User: The target is a type II toxin-antitoxin system YafQ family toxin from Alphaproteobacteria.

Target sequence: MRRLNATSRFRKDSARLERRGLSLEKMLRIVREIRLTGSPPVSTRPHILIGDWAGHLECHIAPDWLLIYQVDDNEVLLHRTGTHSDLFG

Starting antibody Fv, each chain numbered sequentially: VH: EVQLVESGGGLVQPGGSLRLSCAASGFTIRFFYIHWVRQAPGKGLEWVAYIWALVKATDYADSVKGRFTISADTSKNTAYLQMNSLRAEDTAVYYCARMGQEEDDDDDKHSDYWGQGTLVTVSS VL: DIQMTQSPSSLSASVGDRVTITCRASQDIKFGFAWYQQKPGKAPKLLIYSAGKLESGVPSRFSGSGSGTDFTLTISSLQPEDFATYYCQQGLSAIFTFGQGTKVEIK

Predicted complex (target, then binder):
């Protein structure tokens, strides 16, 4: 299972979502799958980002809940999570 | 005021077990990495393990992997280190520490608050 | 594995001296680097994080510099309370590695 690393911003993003009353359970399950296999479930529609986020991946925890991450054979790095408005707004 | 208080250290024979506790106050443990760092008598600091309870992530130093288990009870705001199959080389003061969070987006990781430490002695 | 090598292992100095301690990482760790002070019988105390940022409440005579692989802690004018052991630490990830320590002694 890959190591899990996270940016300070991801840690703050996660705390914000939980304070809004969102359950993080679905995100945690998806993150565990990325750690195990290198990919999230297909239903999360993972894709490569371009522009300022080139080299990063995005997947959908829920319709307006995104996870931005990087992954290699050894590590998953969590960058951001939140709504489209939180991340791009 | 942020505080971390370790407990559960003591004298134990080789092959024995101990459970250390790290009681946190002044912050919610769930949102932080909590580390265990140990220091053998007269020696330097050695990282042992971390837990980030929010995402249920843990990792261990190779020297303790398979023998030690880090956990957290977020309802008690407390982290734990279960130490099994103890060896003489595990003799150390064990500190728990909190990973700092900065307002700026940076990649550095460091421990901003430390407990007082609890002594574990593994001896026949 | 990332190894941290401190130099020197110990030094003797007088109050008022300028003291420099160095630390070398075995690979590029960018700014993921911290310095700690530890006095006998006490827990370590964070002095410097992100290679050069001073922790709140730490006297301005302490400074850190460097990036990548080579890092330096400087005490511009050593005070009696600064006689301690100093540790560097890499923090590129949540898995920490500490240097072996530098003991700063009187004289």
């Amino acid at each position: 299972m890959r190591r899990l690393n996270a940016t300070s911003r991801f840690r703050k993003d996660s705390a914000r979502l939980e304070r809004r009353g969102l359950s993080l359970e679905k995100m945690l399950r998806i993150v565990r799958e990325i750690r195990l296999t290198g990919s999230p479930p297909v239903s999360t529609r993972p894709h490569i980002l371009i522009g300022d986020w080139a080299g990063h991946l995005e997947c959908h925890i829920a319709p307006d809940w995104l996870l931005i991450y990087q992954v290699d054979d050894n590590e998953v790095l969590l960058h951001r999570t939140g709504t489209h408005s939180d991340l791009f707004g | 005021e942020v505080q971390l208080v370790e407990s559960g250290g003591g004298l134990v024979q080789p092959g024995g077990s101990l459970r250390l506790s790290c009681a946190a106050s002044g912050f919610t443990i769930r949102f932080f990495y909590i580390h265990w760092v140990r220091q053998a008598p007269g020696k330097g600091l050695e990282w042992v393990a971390y837990i980030w309870a929010l995402v249920k992530a843990t990792d261990y130093a190779d020297s303790v992997k398979g023998r030690f288990t880090i956990s957290a009870d977020t309802s008690k705001n407390t982290a734990y280190l279960q130490m099994n199959s103890l060896r003489a080389e595990d003799t150390a003061v064990y500190y728990c520490a909190r990973m700092g969070q900065e307002e700026d987006d940076d990649d550095d990781k460091h421990s901003d608050y430390w407990g007082q430490g609890t002594l574990v002695t593994v001896s026949s | 594995d990332i190894q941290m090598t401190q130099s020197p292992s110990s030094l003797s100095a007088s109050v008022g001296d300028r003291v420099t301690i160095t630390c070398r990482a075995s690979q590029d760790i960018k700014f993921g680097f911290a310095w700690y002070q530890q006095k006998p019988g006490k827990a370590p105390k964070l002095l410097i994080y992100s290679a050069g940022k001073l922790e709140s409440g730490v006297p301005s005579r302490f400074s850190g510099s460097g990036s990548g692989t080579d890092f330096t802690l400087t005490i511009s004018s050593l005070q009696p309370e600064d006689f301690a052991t100093y540790y560097c630490q890499q923090g590129l990830s949540a898995i920490f590695t500490f240097g072996q320590g530098t003991k700063v002694e009187i004289k």

The structures and outcomes here are all computed predictions, with no binding measurements behind them.

If we introduce HC Y50F and HC W52A, should we expect the binder to improve?

Model: No, expect a decline. The substitutions remove a hydroxyl and a large aromatic ring from CDR-H2. Neither design has a reliable modelled pose, so contacts cannot explain the result. The starting design remains the parent.

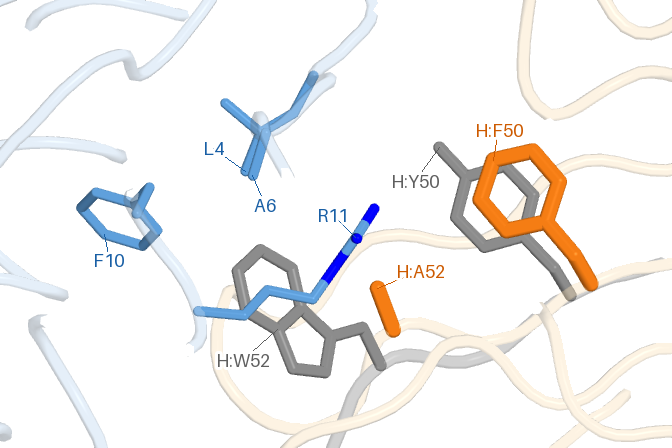
HC Y50F and HC W52A near target L4, A6, F10 and R11, with old side chains gray, new ones orange and target residues blue. Only one of the repeated predictions is pictured each time, with dashes for its possible hydrogen bonds; the text counts only contacts that most of the models share.

User: Is HC R30K with LC G32R something I'd regret ordering, binding-wise?

Model: No, predicted binding improves, and this becomes the parent. A defined pose appears, with HC K30 in CDR-H1 forming a salt bridge to target E18. LC R32 in CDR-L1 makes no consistent contact, but this trial cannot separate the two contributions.

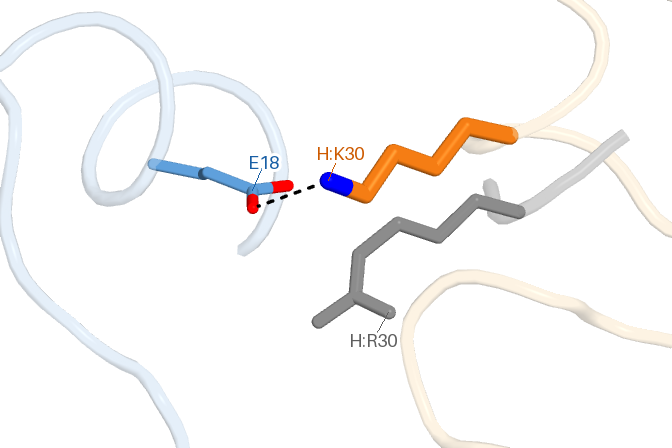
HC R30K beside target E18.

User: Is binding preserved in the HC Y33E, HC K109D variant?

Model: No, it's predicted to fall sharply, with no dependable pose. In the parent, HC Y33 rests against target R11, while HC K109 in CDR-H3 hydrogen-bonds to target N5 and the A6 backbone. Acids might seem suited to the nearby arginine, but losing those contacts may cost more.

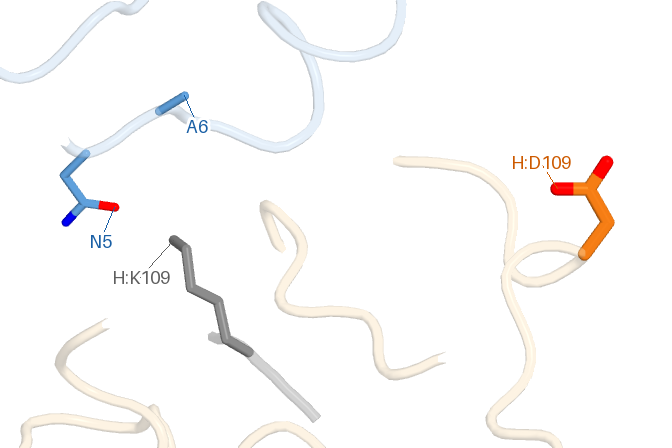
HC K109D laid onto the parent's pose, with target N5 and A6.

User: Say whether LC K30N hurts or helps binding.

Model: Neither, in the prediction, so the parent stays. Neither side chain holds a contact with the target. Elsewhere, the LC L92 backbone gains a hydrogen bond to target N5 and HC K109 no longer sits near the like charge of target R11, to little apparent effect.

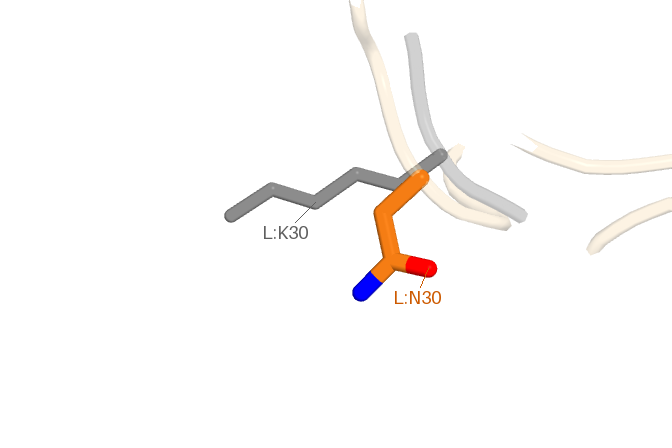
LC K30N, with no target residue close enough to draw.

User: Should we expect an improvement from HC L54N?

Model: No, expect a steep decline. This CDR-H2 leucine lies against target S14, E18 and L24. Smaller, polar asparagine probably cannot replace that nonpolar contact, and the pose becomes uncertain.

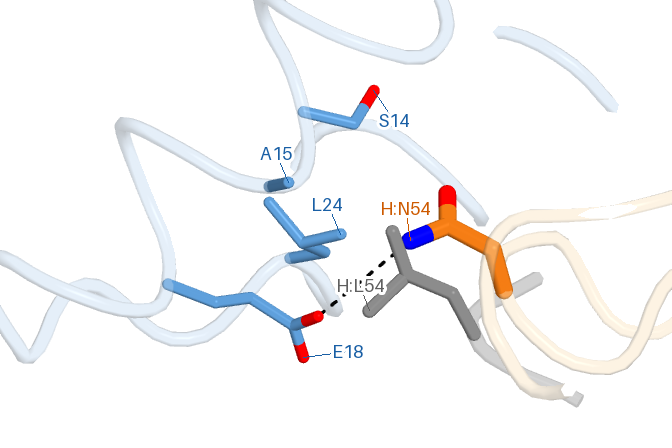
HC L54N with target S14, A15, E18 and L24.

User: Would I regret ordering HC L54R?

Model: Probably; predicted binding gets much worse, again without a settled pose. Arginine could in principle pair with target E18, but both polar replacements suggest this site prefers a hydrophobic side chain.

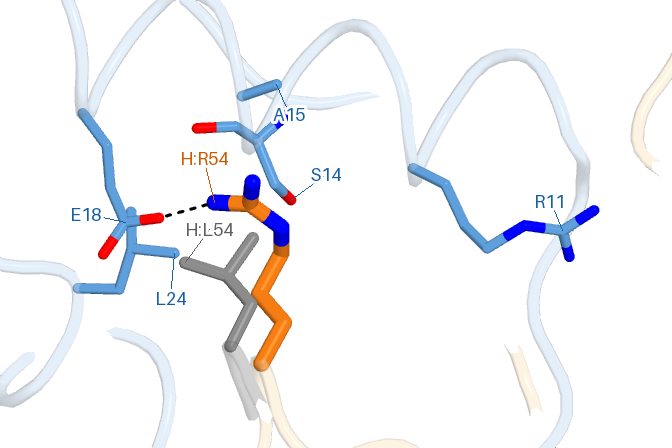
HC L54R with target R11, S14, A15, E18 and L24.

User: Does binding survive HC G100L with HC D107S?

Model: No, it's greatly reduced in the model, and the pose is unresolved. In the parent's CDR-H3, the HC G100 backbone hydrogen-bonds to target R11, while HC D107 touches target T7 and bonds to the S8 backbone. Leucine may crowd the loop, or serine may fall short of those partners.

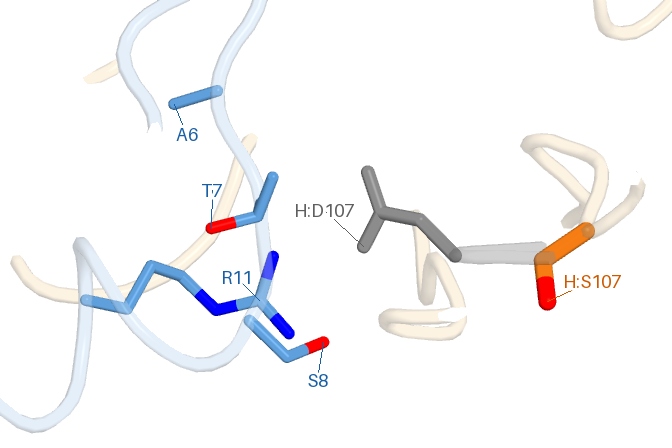
HC D107S with target A6, T7, S8 and R11.

User: Does HC K109W hurt or help?

Model: It's predicted to hurt badly, leaving no credible pose. Tryptophan removes the positive charge near target R11, but also the amine that bonds to target N5 and the A6 backbone. As with aspartate, those bonds plausibly matter more in this parent than relieving repulsion.

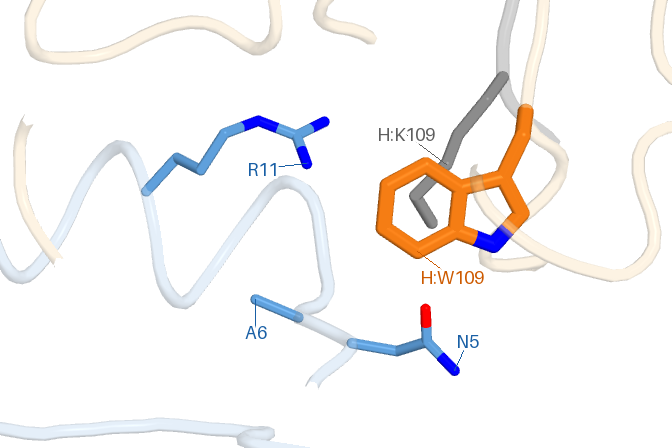
HC K109W with target N5, A6 and R11.

User: If we introduce LC A94S, should the binder improve?

Model: Yes, improvement is expected, and this is the new parent. The CDR-L3 alanine makes no lasting contact, whereas serine hydrogen-bonds to target N5. The LC L92 backbone bonds to that residue too, but it also does so with LC K30N without benefit, making the new hydroxyl the likelier explanation.

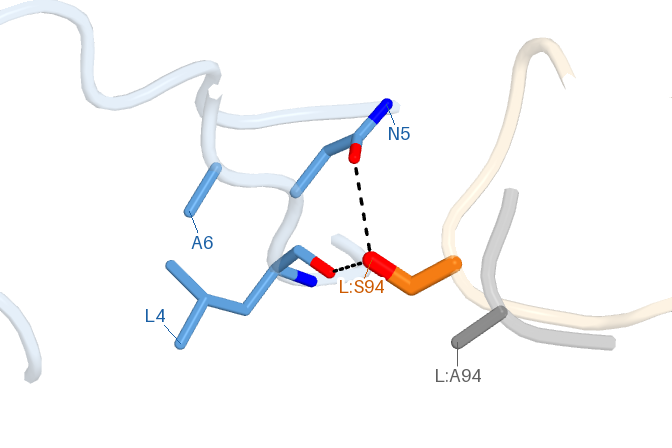
LC A94S with target L4, N5 and A6.

User: Is HC D59F with LC S93D an order I'd regret?

Model: Probably; modelled binding gets far worse and the pose is in doubt. Phenylalanine cannot keep the salt bridge from HC D59 to target R3. LC S93 only grazes target N5 and E75, but aspartate there could repel the glutamate. Either substitution may be responsible.

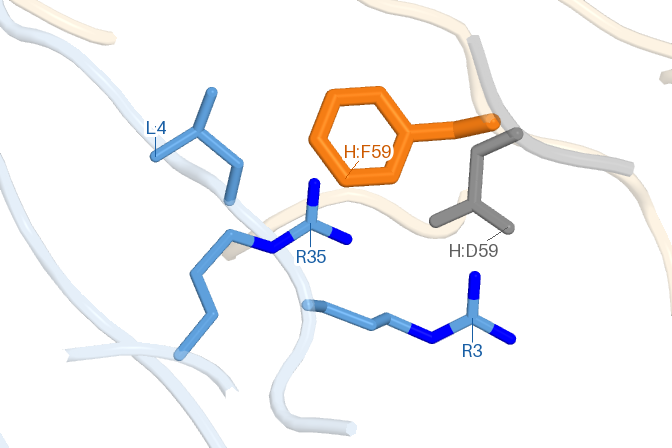
HC D59F laid onto the parent's pose, with target R3, L4 and R35.

User: Is binding preserved with LC L92A and LC I95R?

Model: No, it's predicted to weaken. LC A92 just brushes target N5, losing the backbone hydrogen bond. LC R95 lies against target R3 as isoleucine does, but brings like charges together. The HC D59 salt bridge and LC S94 hydrogen bond also disappear, suggesting a disturbance of the whole patch.

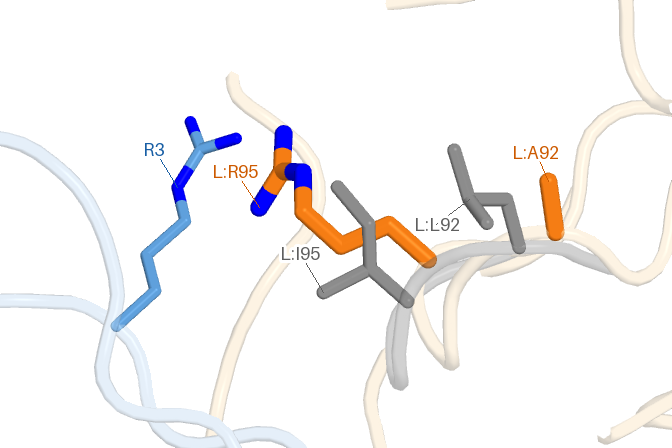
LC I95R and LC L92A with target R3.

User: Say whether HC L54I with HC D105V hurts or helps.

Model: It hurts greatly in the prediction, and no clear pose remains. HC D105 only skims target R9. Isoleucine stays hydrophobic but branches closer to the backbone, so leucine's shape may matter against target S14, E18 and L24, although the valine could also be responsible.

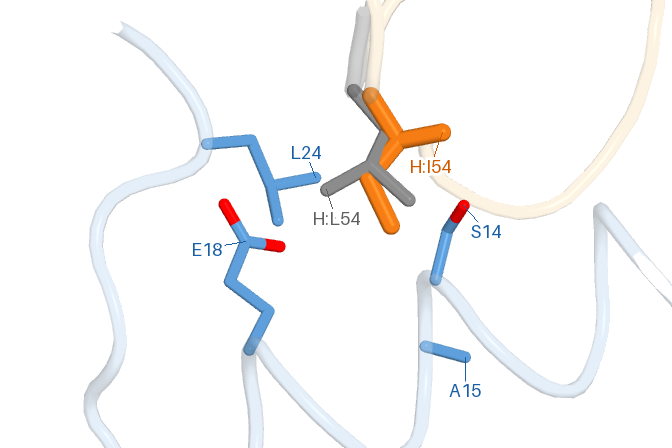
HC L54I with target S14, A15, E18 and L24.

User: Should we expect HC V55F to improve the binder?

Model: Yes, expect a large improvement, making this the parent. Valine in CDR-H2 reaches only target L28, whereas phenylalanine nestles among target L4, F10, L28, V31 and L78, apparently filling a hydrophobic pocket. HC F31 gains contact with target S14 and L24, and HC Y33 bonds to the target L4 backbone, while HC L54 leaves target S14 and E18.

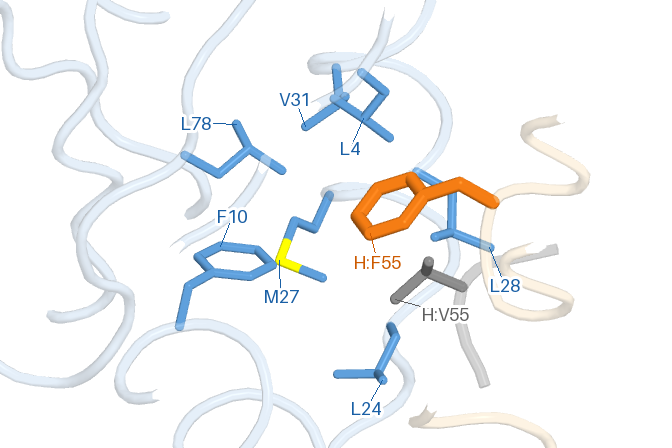
HC V55F with target L4, F10, L24, M27, L28, V31 and L78.

User: Would I regret ordering HC F31L with HC W52F?

Model: Probably; predicted binding drops sharply. HC F31 spans target S14, A15, E18 and L24, while leucine keeps only A15. At HC 52, phenylalanine retains target L4, A6 and R11 but loses F10 and L78. A new bond from HC Y33 to the target A6 backbone seems too little to offset the smaller side chains.

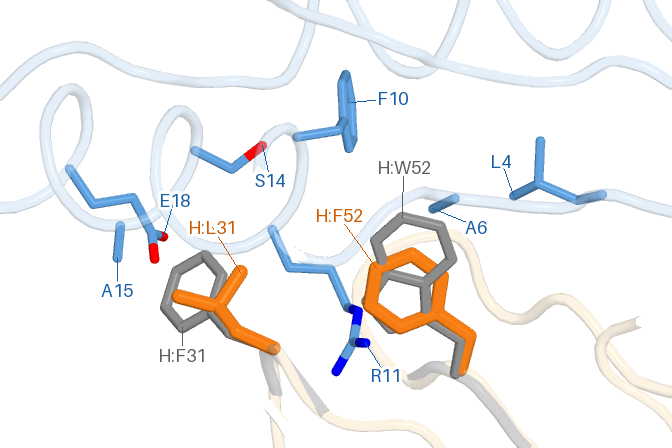
HC W52F and HC F31L with target L4, A6, F10, R11, S14, A15 and E18.

User: Is binding preserved in the HC Y33N, HC A57D variant?

Model: Preserved and improved, by prediction, so it becomes the parent. HC N33 hydrogen-bonds to target R11, replacing tyrosine's contact there and its bond to the target L4 backbone. HC 57 trades contact with target L4 for a salt bridge to R35.

The pose also shifts. HC F31 and HC F32 engage target R11, and HC E103 meets target L77. HC Y50 and HC G100 lose hydrogen bonds, and HC W52 leaves target L78. Neither substitution can take sole credit.

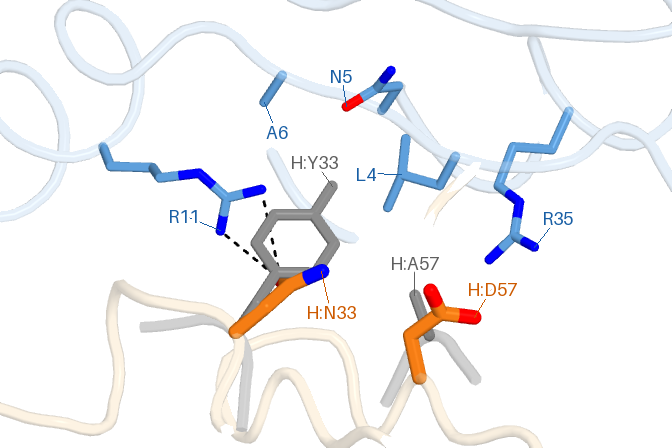
HC Y33N and HC A57D with target L4, N5, A6, R11 and R35.

User: Does HC F55L with HC D108L hurt or help?

Model: It's expected to hurt severely. HC L55 keeps target L4 and L28 but loses F10, V31 and L78. HC L108 gives up aspartate's contacts with target S8, R9 and K12, including the R9 salt bridge. HC F31 also leaves target L24, while LC S94 gains a bond to the target L4 backbone. An underfilled pocket and a lost charge pair could both contribute.

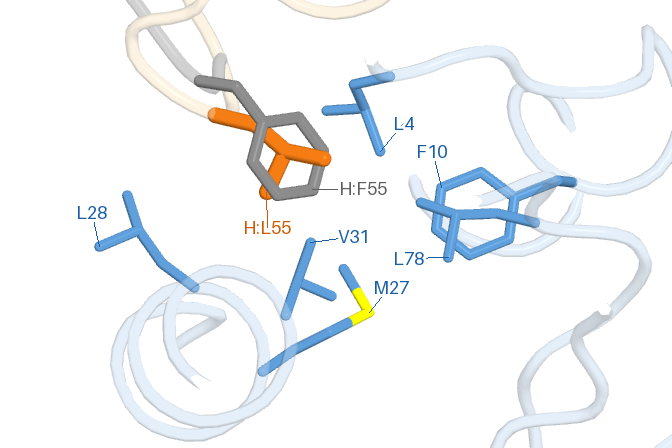
HC F55L with target L4, F10, M27, L28, V31 and L78.

User: Which design is best overall, and what does this target want?

Model: The best carries HC R30K, HC Y33N, HC V55F, HC A57D, LC G32R and LC A94S, and is predicted to bind far better than the start, with a well-defined interface.

Its sequence: VH: EVQLVESGGGLVQPGGSLRLSCAASGFTIKFFNIHWVRQAPGKGLEWVAYIWALFKDTDYADSVKGRFTISADTSKNTAYLQMNSLRAEDTAVYYCARMGQEEDDDDDKHSDYWGQGTLVTVSS VL: DIQMTQSPSSLSASVGDRVTITCRASQDIKFRFAWYQQKPGKAPKLLIYSAGKLESGVPSRFSGSGSGTDFTLTISSLQPEDFATYYCQQGLSSIFTFGQGTKVEIK

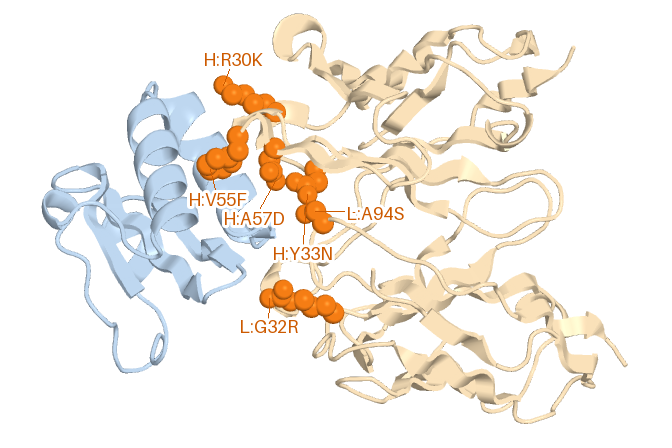
The final complex, with the target pale blue, the binder pale orange and side chains that differ from the start as orange spheres.

The predictions favor a hydrophobic core, with the clearest evidence for phenylalanine at HC 55, among target L4, F10, L28, V31 and L78. Around it, they favor large aromatics at HC 52 and HC 31, and leucine at HC 54, against target L24 and L28.

Complementary charges surround that core: HC K30 with target E18, HC D57 with target R35, HC D108 with target R9, and LC R32 with target E75. HC N33 and HC D104 hydrogen-bond to target R11 and S8, respectively. Serine is favored at LC 94, though its bond to target N5 is absent from the final pose.

The predictions argue against shrinking the core aromatics, making HC 54 polar or putting tryptophan at HC 109. Paired substitutions suggest, less firmly, avoiding positive charge beside target R3 and keeping the acids that face the target's arginines.